User: My starting design is a nanobody against a bacterial addiction module toxin. How does it sit on the target?

Target: MYQVKFTSAFKKSYKRIKKRGLEMALLDEVIEKLRLGQTLEEKYRDHELKGNFVGFRECHIKPDWLLIYLIEDDILTLTLADTGSHADLFKM

Starting nanobody: EVQLQASGGGLVQAGGSLRLSCAASGRTVSLRPMAWFRQAPGKEREFVTAISYDGDSTSYTDSVKGRFTISRDNAKNTVYLEMNSLKPEDTAVYYCATPKYVGDFDTVDESDYHYWGQGTQVTVSS

Structure prediction before any mutation:
């Protein structure tokens, strides 16, 4: 079990995706699985990020609804860093 | 599937103190912000105070600032309201509540709260 932290970016993005009418219970379910240290099912396509996001992981709540997170086992902490579509998170 | 139970109310003289407790059970209760609302006779229910999931952020309605303190113990899934310097106008039924979703942050609007405890009566006499 991990201590959960929500970043300011995550909180801002959360409000945006909720306003779009996305099913927030799906996000809650994934957060609880990660908090409990459960391995995510294949459908979530959980994987490590590279480049500027070294150490972070990405999983898919839905095909174009991503959750960016960091697990620090040494301090038992799960940081929820951001969420949203590919365009929301990686527009450049 | 979240259940909340408020307790600790009672009768106290003005200037006195009480401690309310809100015991929570259910999935994700430790990830949820928690709030206290109160309803005086003949009045609408009003926001009193809220605490973030980790306890690091709190908010208070102006009339209770400096007198009330909210805290939480996530090991026990319990939120507390320490009420000091009580006034007759603090007389009300106090309710604890939490929003529908884990990520519902920083809300003082009663309509954003989905799960509610049974109220506990606080009566402050002069």
């Amino acid at each position: 079990m991990y201590q959960v932290k929500f970043t300011s970016a995550f909180k801002k993005s959360y409000k945006r995706i909720k306003k779009r009418g996305l099913e927030m219970a799906l996000l809650d379910e994934v957060i609880e699985k990660l908090r409990l240290g459960q391995t995510l099912e294949e459908k979530y396509r959980d994987h490590e990020l590279k480049g500027n996001f070294v150490g972070f992981r990405e999983c898919h709540i839905k095909p174009d609804w991503l959750l960016i997170y960091l697990i620090e086992d040494d301090i038992l902490t799960l940081t929820l860093a951001d969420t949203g579509s590919h365009a929301d998170l990686f527009k450049m | 599937e979240v259940q909340l139970q408020a307790s600790g109310g009672g009768l106290v003289q003005a200037g006195g103190s009480l401690r309310l407790s809100c015991a929570a059970s259910g999935r994700t209760v430790s990830l949820r912000p928690m709030a206290w609302f109160r309803q005086a006779p003949g009045k609408e229910r009003e926001f009193v105070t809220a605490i973030s999931y980790d306890g690091d952020s709190t908010s208070y309605t102006d009339s209770v600032k400096g007198r009330f303190t909210i805290s939480r113990d996530n090991a026990k899934n319990t939120v507390y309201l320490e009420m000091n310097s009580l006034k007759p106008e603090d007389t009300a039924v106090y309710y604890c509540a939490t929003p529908k979703y884990v990520g519902d942050f920083d809300t003082v609007d009663e309509s954003d709260y989905h799960y509610w405890g049974q109220g506990t009566q606080v009566t402050v006499s002069s």

Expert: In the binder's CDR3, Phe105 lies against target Phe6, Phe10, Lys11 and Tyr14, while Tyr101, Val102 and Asp104 engage the helical surface around target Lys18 and Asp28. CDR2's Tyr53 meets a target strand at Val4 and Phe6. In CDR1, Thr28 touches target Glu32, and Leu31 touches target Val4 and Arg35.

Numbering is sequential along each chain, with no antibody scheme. All structures and binding changes here are computed predictions, not observations.

User: What does Tyr101→Asn do in the binder's CDR3?

Expert: Predicted binding is essentially unchanged, so the start remains the current lead. The tyrosine's packing against target Lys18, Met24, Ala25 and Asp28 gives way to a hydrogen bond with Asp28, and binder Gly103 gains a backbone hydrogen bond to target Tyr14. The new bonds may offset the lost packing.

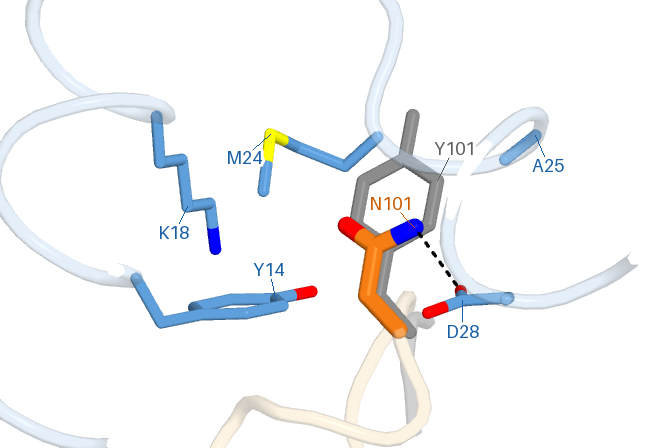
Tyr101→Asn near target Lys18, Met24 and Asp28, with the old side chain gray, the new one orange and target residues blue. The close-ups each come from a single predicted structure, whose polar contacts are dashed; only those that persist from model to model count as bonds in the text.

User: And Asp104→Glu, in the same loop?

Expert: It ranks worse than the start. Aspartate forms a hydrogen bond with target Tyr14 and a salt bridge with Lys18. Glutamate keeps the charge, and its extra length may fit poorly in this version of the loop, but the variant cannot be placed reliably.

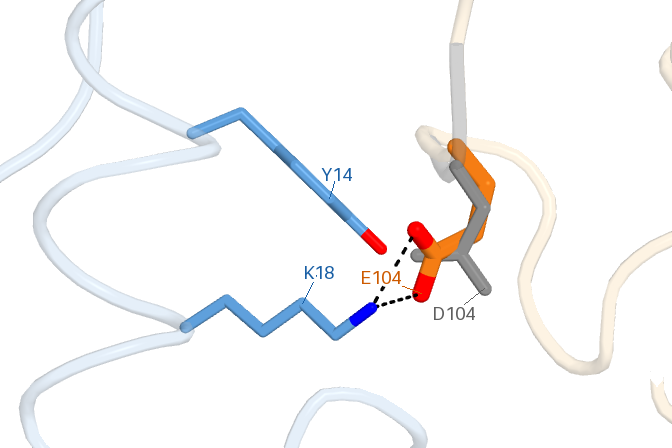
Asp104→Glu beside target Tyr14 and Lys18.

User: What about Phe105→Arg?

Expert: Computed binding goes down, and the pose becomes uncertain. The phenyl ring sits among target Phe6, Phe10, Lys11 and Tyr14, a largely aromatic patch that probably disfavors a positive charge.

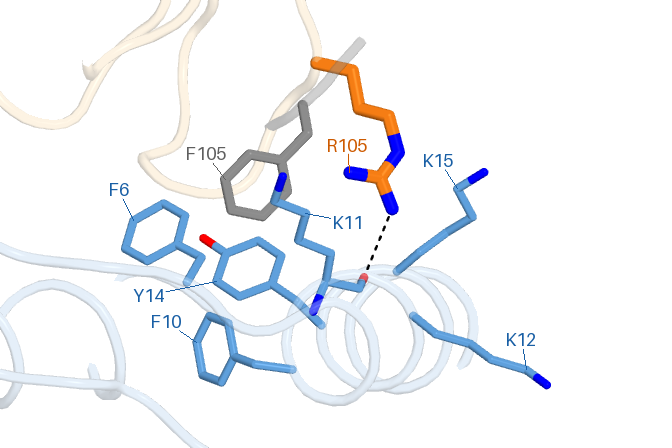
Phe105→Arg among target Phe6, Phe10, Lys11 and Tyr14.

User: How does Gly103→Val/Asp104→Phe fare?

Expert: It ranks far worse, with no dependable pose. Valine adds bulk where glycine only grazes target Tyr14 and Asp28, and phenylalanine cannot make aspartate's bonds to Tyr14 and Lys18. Either edit, or both, could be responsible.

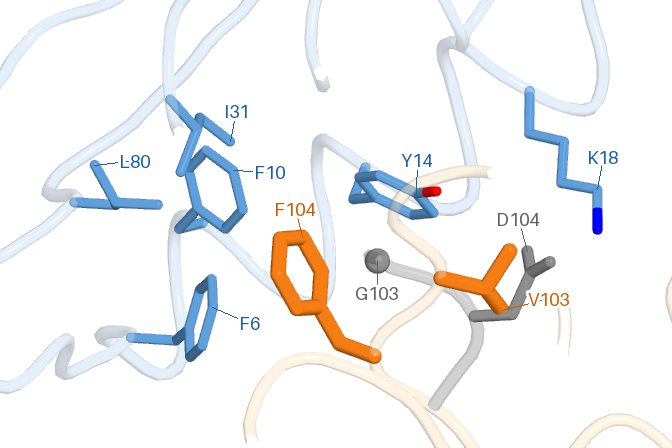
Gly103→Val/Asp104→Phe near target Phe10, Tyr14 and Lys18.

User: What about Arg27→Met/Tyr53→Phe, in CDR1 and CDR2?

Expert: This variant is inferior by the score, and its placement is unclear. Arg27 only brushes target Glu32, whereas Tyr53 hydrogen-bonds to the backbone of target Val4. Losing the tyrosine hydroxyl is a plausible cost, though the two edits are not separated.

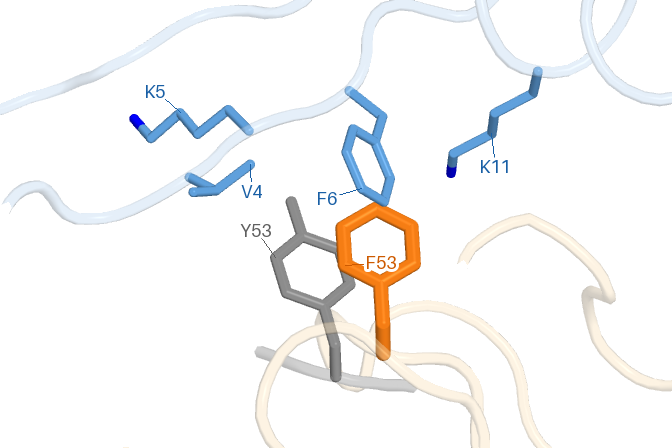
Tyr53→Phe beside target Val4, Lys5 and Phe6.

User: Back in CDR3, what does Asp104→Ile do?

Expert: Predicted binding is greatly reduced, and no trustworthy pose emerges. A branched hydrocarbon can neither hydrogen-bond to target Tyr14 nor pair with Lys18, which likely contributes.

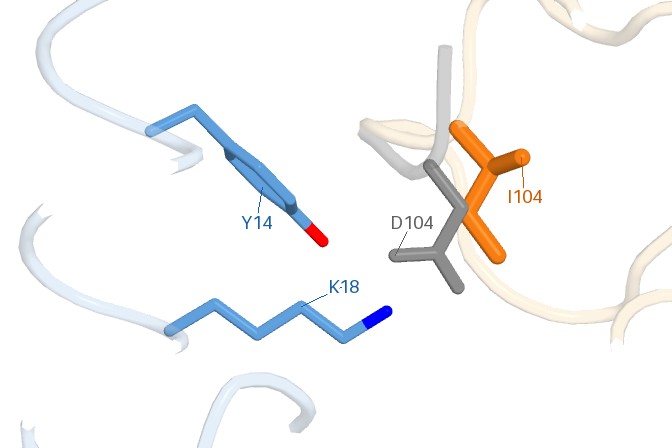
Asp104→Ile with target Tyr14 and Lys18.

User: And Tyr53→Arg in CDR2?

Expert: It ranks worse. Tyrosine rests against target Val4 and Phe6 while bonding to the strand's backbone. Flexible, charged arginine may suit that surface less well, although its contacts cannot be assigned here.

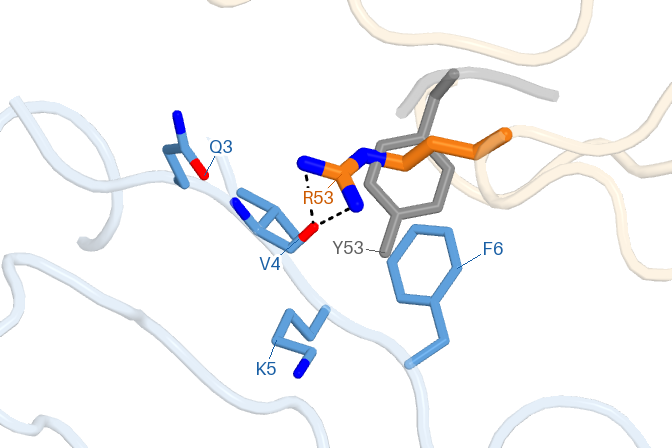
Tyr53→Arg along target Gln3, Val4, Lys5 and Phe6.

User: What happens with Asp104→Asn?

Expert: Computed binding goes down, so the start is still the current lead. Asparagine has aspartate's size but lacks the charge for a salt bridge with target Lys18. That suggests the charge matters, though the pose is too uncertain to confirm it.

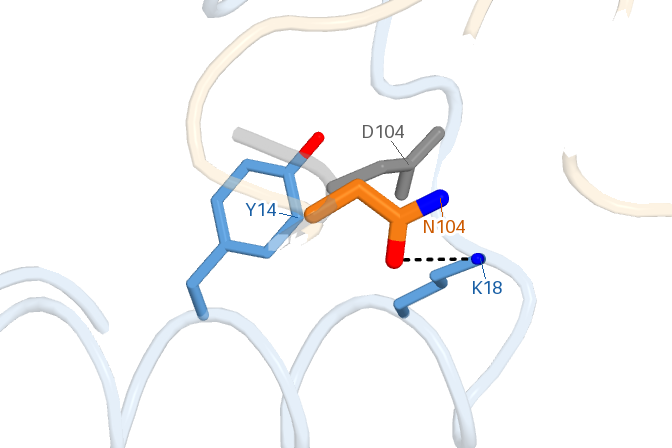
Asp104→Asn next to target Tyr14 and Lys18.

User: How about Pro33→Arg/Tyr101→Asn, in CDR1 and CDR3?

Expert: It ranks far better and becomes the current lead, carrying both edits forward. In place of tyrosine's broad packing, Asn101 touches target Tyr14 and Met24 and hydrogen-bonds to Lys18. Binder Arg27 gains a salt bridge with target Glu29, and binder Gly103 a backbone hydrogen bond to target Tyr14.

Since Tyr101→Asn alone is neutral, the gain appears to need Arg33, by itself or together with Asn101. Neither proline nor arginine at 33 makes steady contact with the target, so the effect may be indirect, perhaps through loop shape.

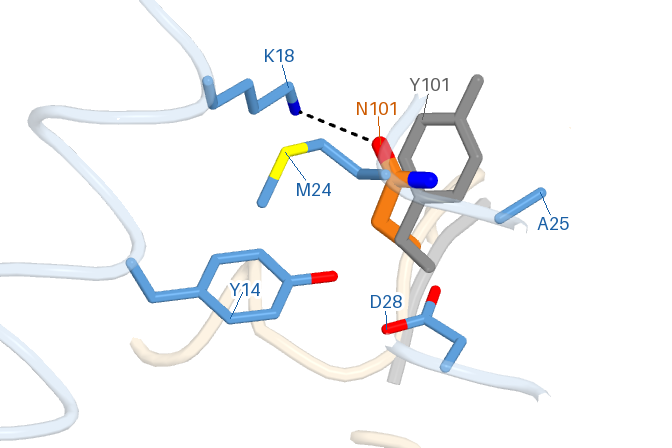
Tyr101→Asn near target Tyr14, Lys18 and Met24.

User: On that design, what does Gly103→Arg/Phe105→Ile do?

Expert: Computed binding goes down sharply, leaving no reliable pose. In the current lead, Gly103's backbone bonds to target Tyr14, and Phe105 lies against target Phe6 and Lys11. Crowding at 103 and loss of the ring at 105 could each contribute.

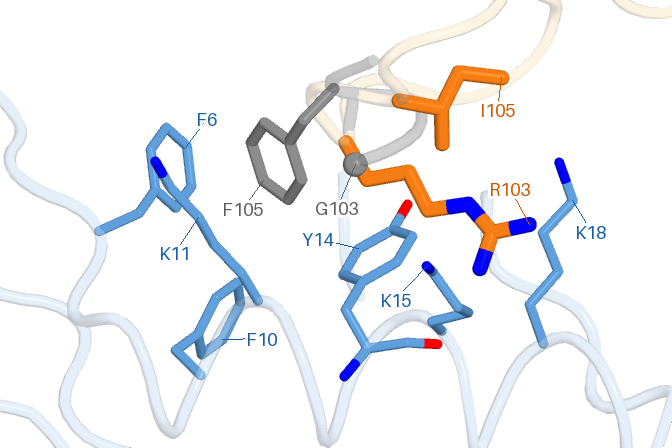
Gly103→Arg/Phe105→Ile laid onto the earlier design's pose, near target Phe6, Lys11 and Tyr14.

User: And Phe105→Trp?

Expert: Predicted binding is improved, and Trp105 joins the current lead. Where phenylalanine reaches target Phe6 and Lys11, tryptophan also covers Phe10, Tyr14 and Lys15. Its larger ring system probably fills this patch of aromatic rings and lysine hydrocarbon chains more completely. Binder Leu31 also gains contact with target Ile31.

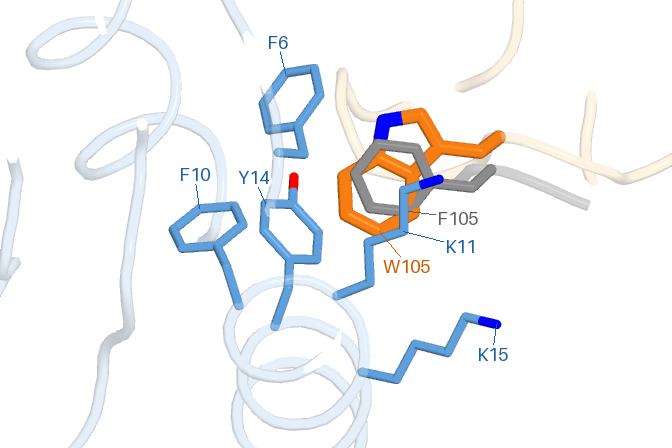
Phe105→Trp among target Phe6, Phe10, Lys11, Tyr14 and Lys15.

User: How does Tyr53→Arg fare in this background?

Expert: It is far inferior by the score. Arginine keeps the bond to target Val4's backbone and the packing with Val4 and Phe6, so the local contacts do not explain the drop. Elsewhere, binder Thr28 loses contact with target Asp28, and binder Val102 with target Phe6, which may reflect a shifted fit.

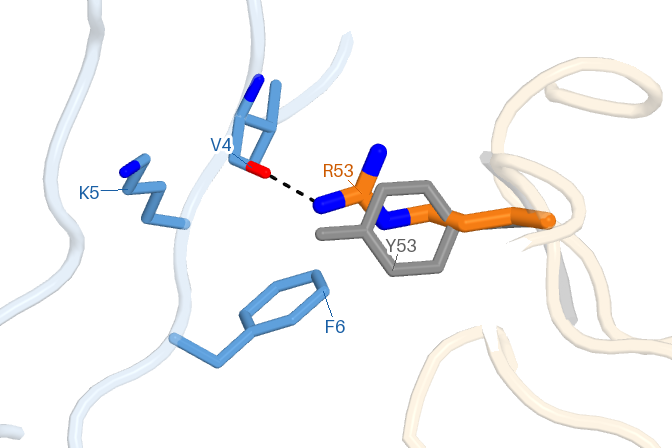
Tyr53→Arg beside target Val4, Lys5 and Phe6.

User: And Asp104→Glu in this background?

Expert: It ranks better and is carried into the current lead. Both acids form a salt bridge with target Lys18, while binder Asn101 loses its contact with target Tyr14 and its hydrogen bond to Lys18. These contacts do not account for the gain. The same edit ranks worse on the starting design, so the preferred length seems to depend on the other residues present.

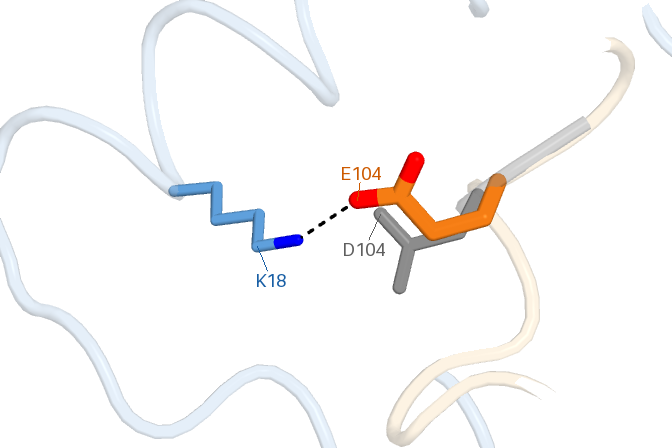
Asp104→Glu with target Lys18.

User: What does Lys100→Arg do in CDR3?

Expert: Predicted binding is about the same, and the edit is not kept. Neither side chain engages the target consistently, which fits a neutral swap of positive residues.

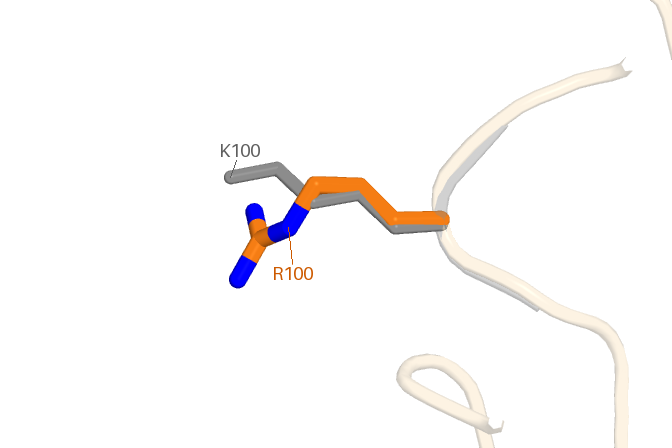
Lys100→Arg, with no target residue close enough to draw.

User: What about Asn101→Lys?

Expert: It ranks far worse. Lysine retains asparagine's contact with target Met24 and also lies against target Lys18. Repulsion between the two lysines is a plausible cause, one that uncharged tyrosine and asparagine both avoid.

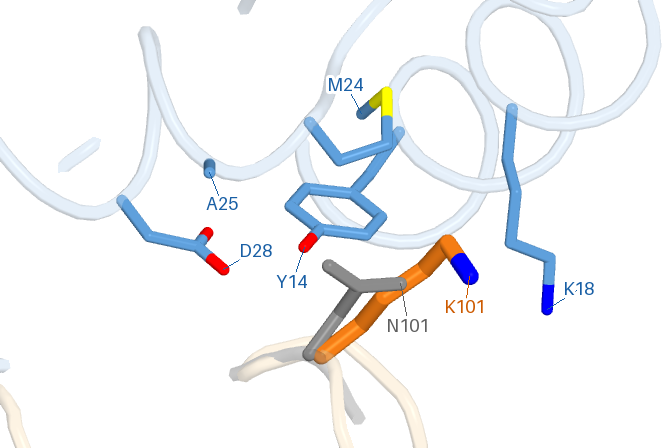
Asn101→Lys near target Lys18, Met24 and Asp28.

User: And Ser30→Ile in CDR1?

Expert: Computed binding stays roughly level, so serine remains. Isoleucine turns a glancing touch on target Arg35 into packing, and binder Asn101 gains a hydrogen bond to target Asp28. However, binder Arg27 loses packing with target Glu29, as does binder Leu31 with target Ile31 and Glu32. The changes may cancel.

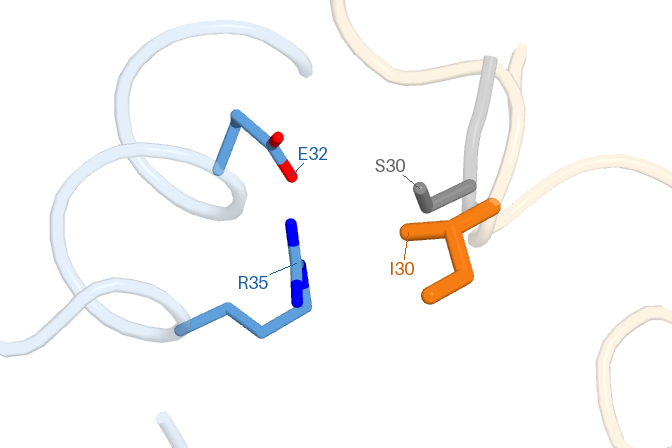
Ser30→Ile beside target Glu32 and Arg35.

User: What does Gly103→Leu do in CDR3?

Expert: Predicted binding is greatly reduced, and the variant has no well-defined pose. Glycine's backbone comes close enough to hydrogen-bond with target Tyr14. Leucine may not fit there, or may prevent a backbone shape that glycine allows.

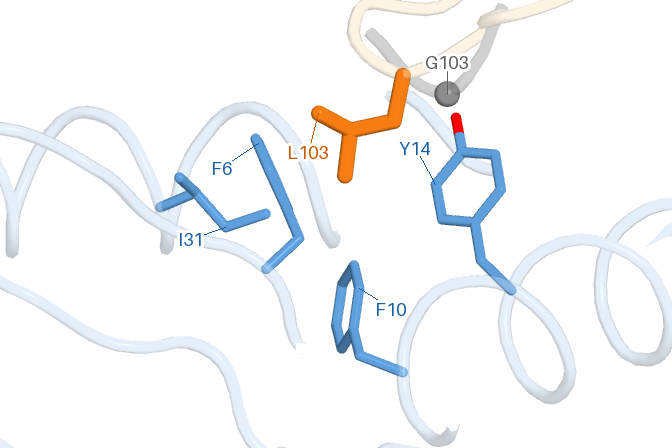
Gly103→Leu near target Phe6, Phe10, Tyr14 and Ile31.

User: Which design is best overall?

Expert: The one carrying Pro33→Arg/Tyr101→Asn/Asp104→Glu/Phe105→Trp. It ranks far better than the start, and its interface is predicted with confidence.

Final nanobody: EVQLQASGGGLVQAGGSLRLSCAASGRTVSLRRMAWFRQAPGKEREFVTAISYDGDSTSYTDSVKGRFTISRDNAKNTVYLEMNSLKPEDTAVYYCATPKNVGEWDTVDESDYHYWGQGTQVTVSS

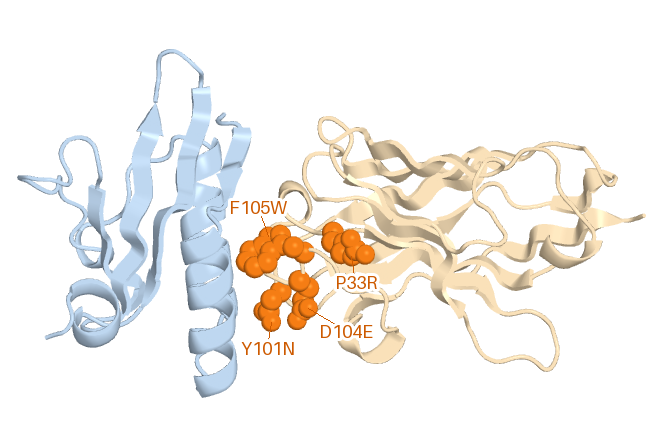
The whole final complex, with the target pale blue, the binder pale orange and side chains that differ from the start as orange spheres.

User: What does this target want from a binder?

Expert: In CDR3, the predictions favor a large aromatic residue at 105, preferably tryptophan, against target Phe6, Phe10 and Tyr14. They favor an acid at 104 facing target Lys18, with the better length depending on context, and glycine at 103 beside target Tyr14. Binder Val102 supports this stretch through contact with target Phe6 and a backbone bond to Asp28, and an uncharged residue suits 101.

In the other loops, they favor Tyr53 along the target strand, and Arg33 in combination with Asn101. Binder Leu31 adds packing near target Val4 and Ile31, and binder Arg27 pairs with target Glu29.

They disfavor bulk at binder position 103, loss of the negative charge at 104, and positive side chains at 53, 101 or 105.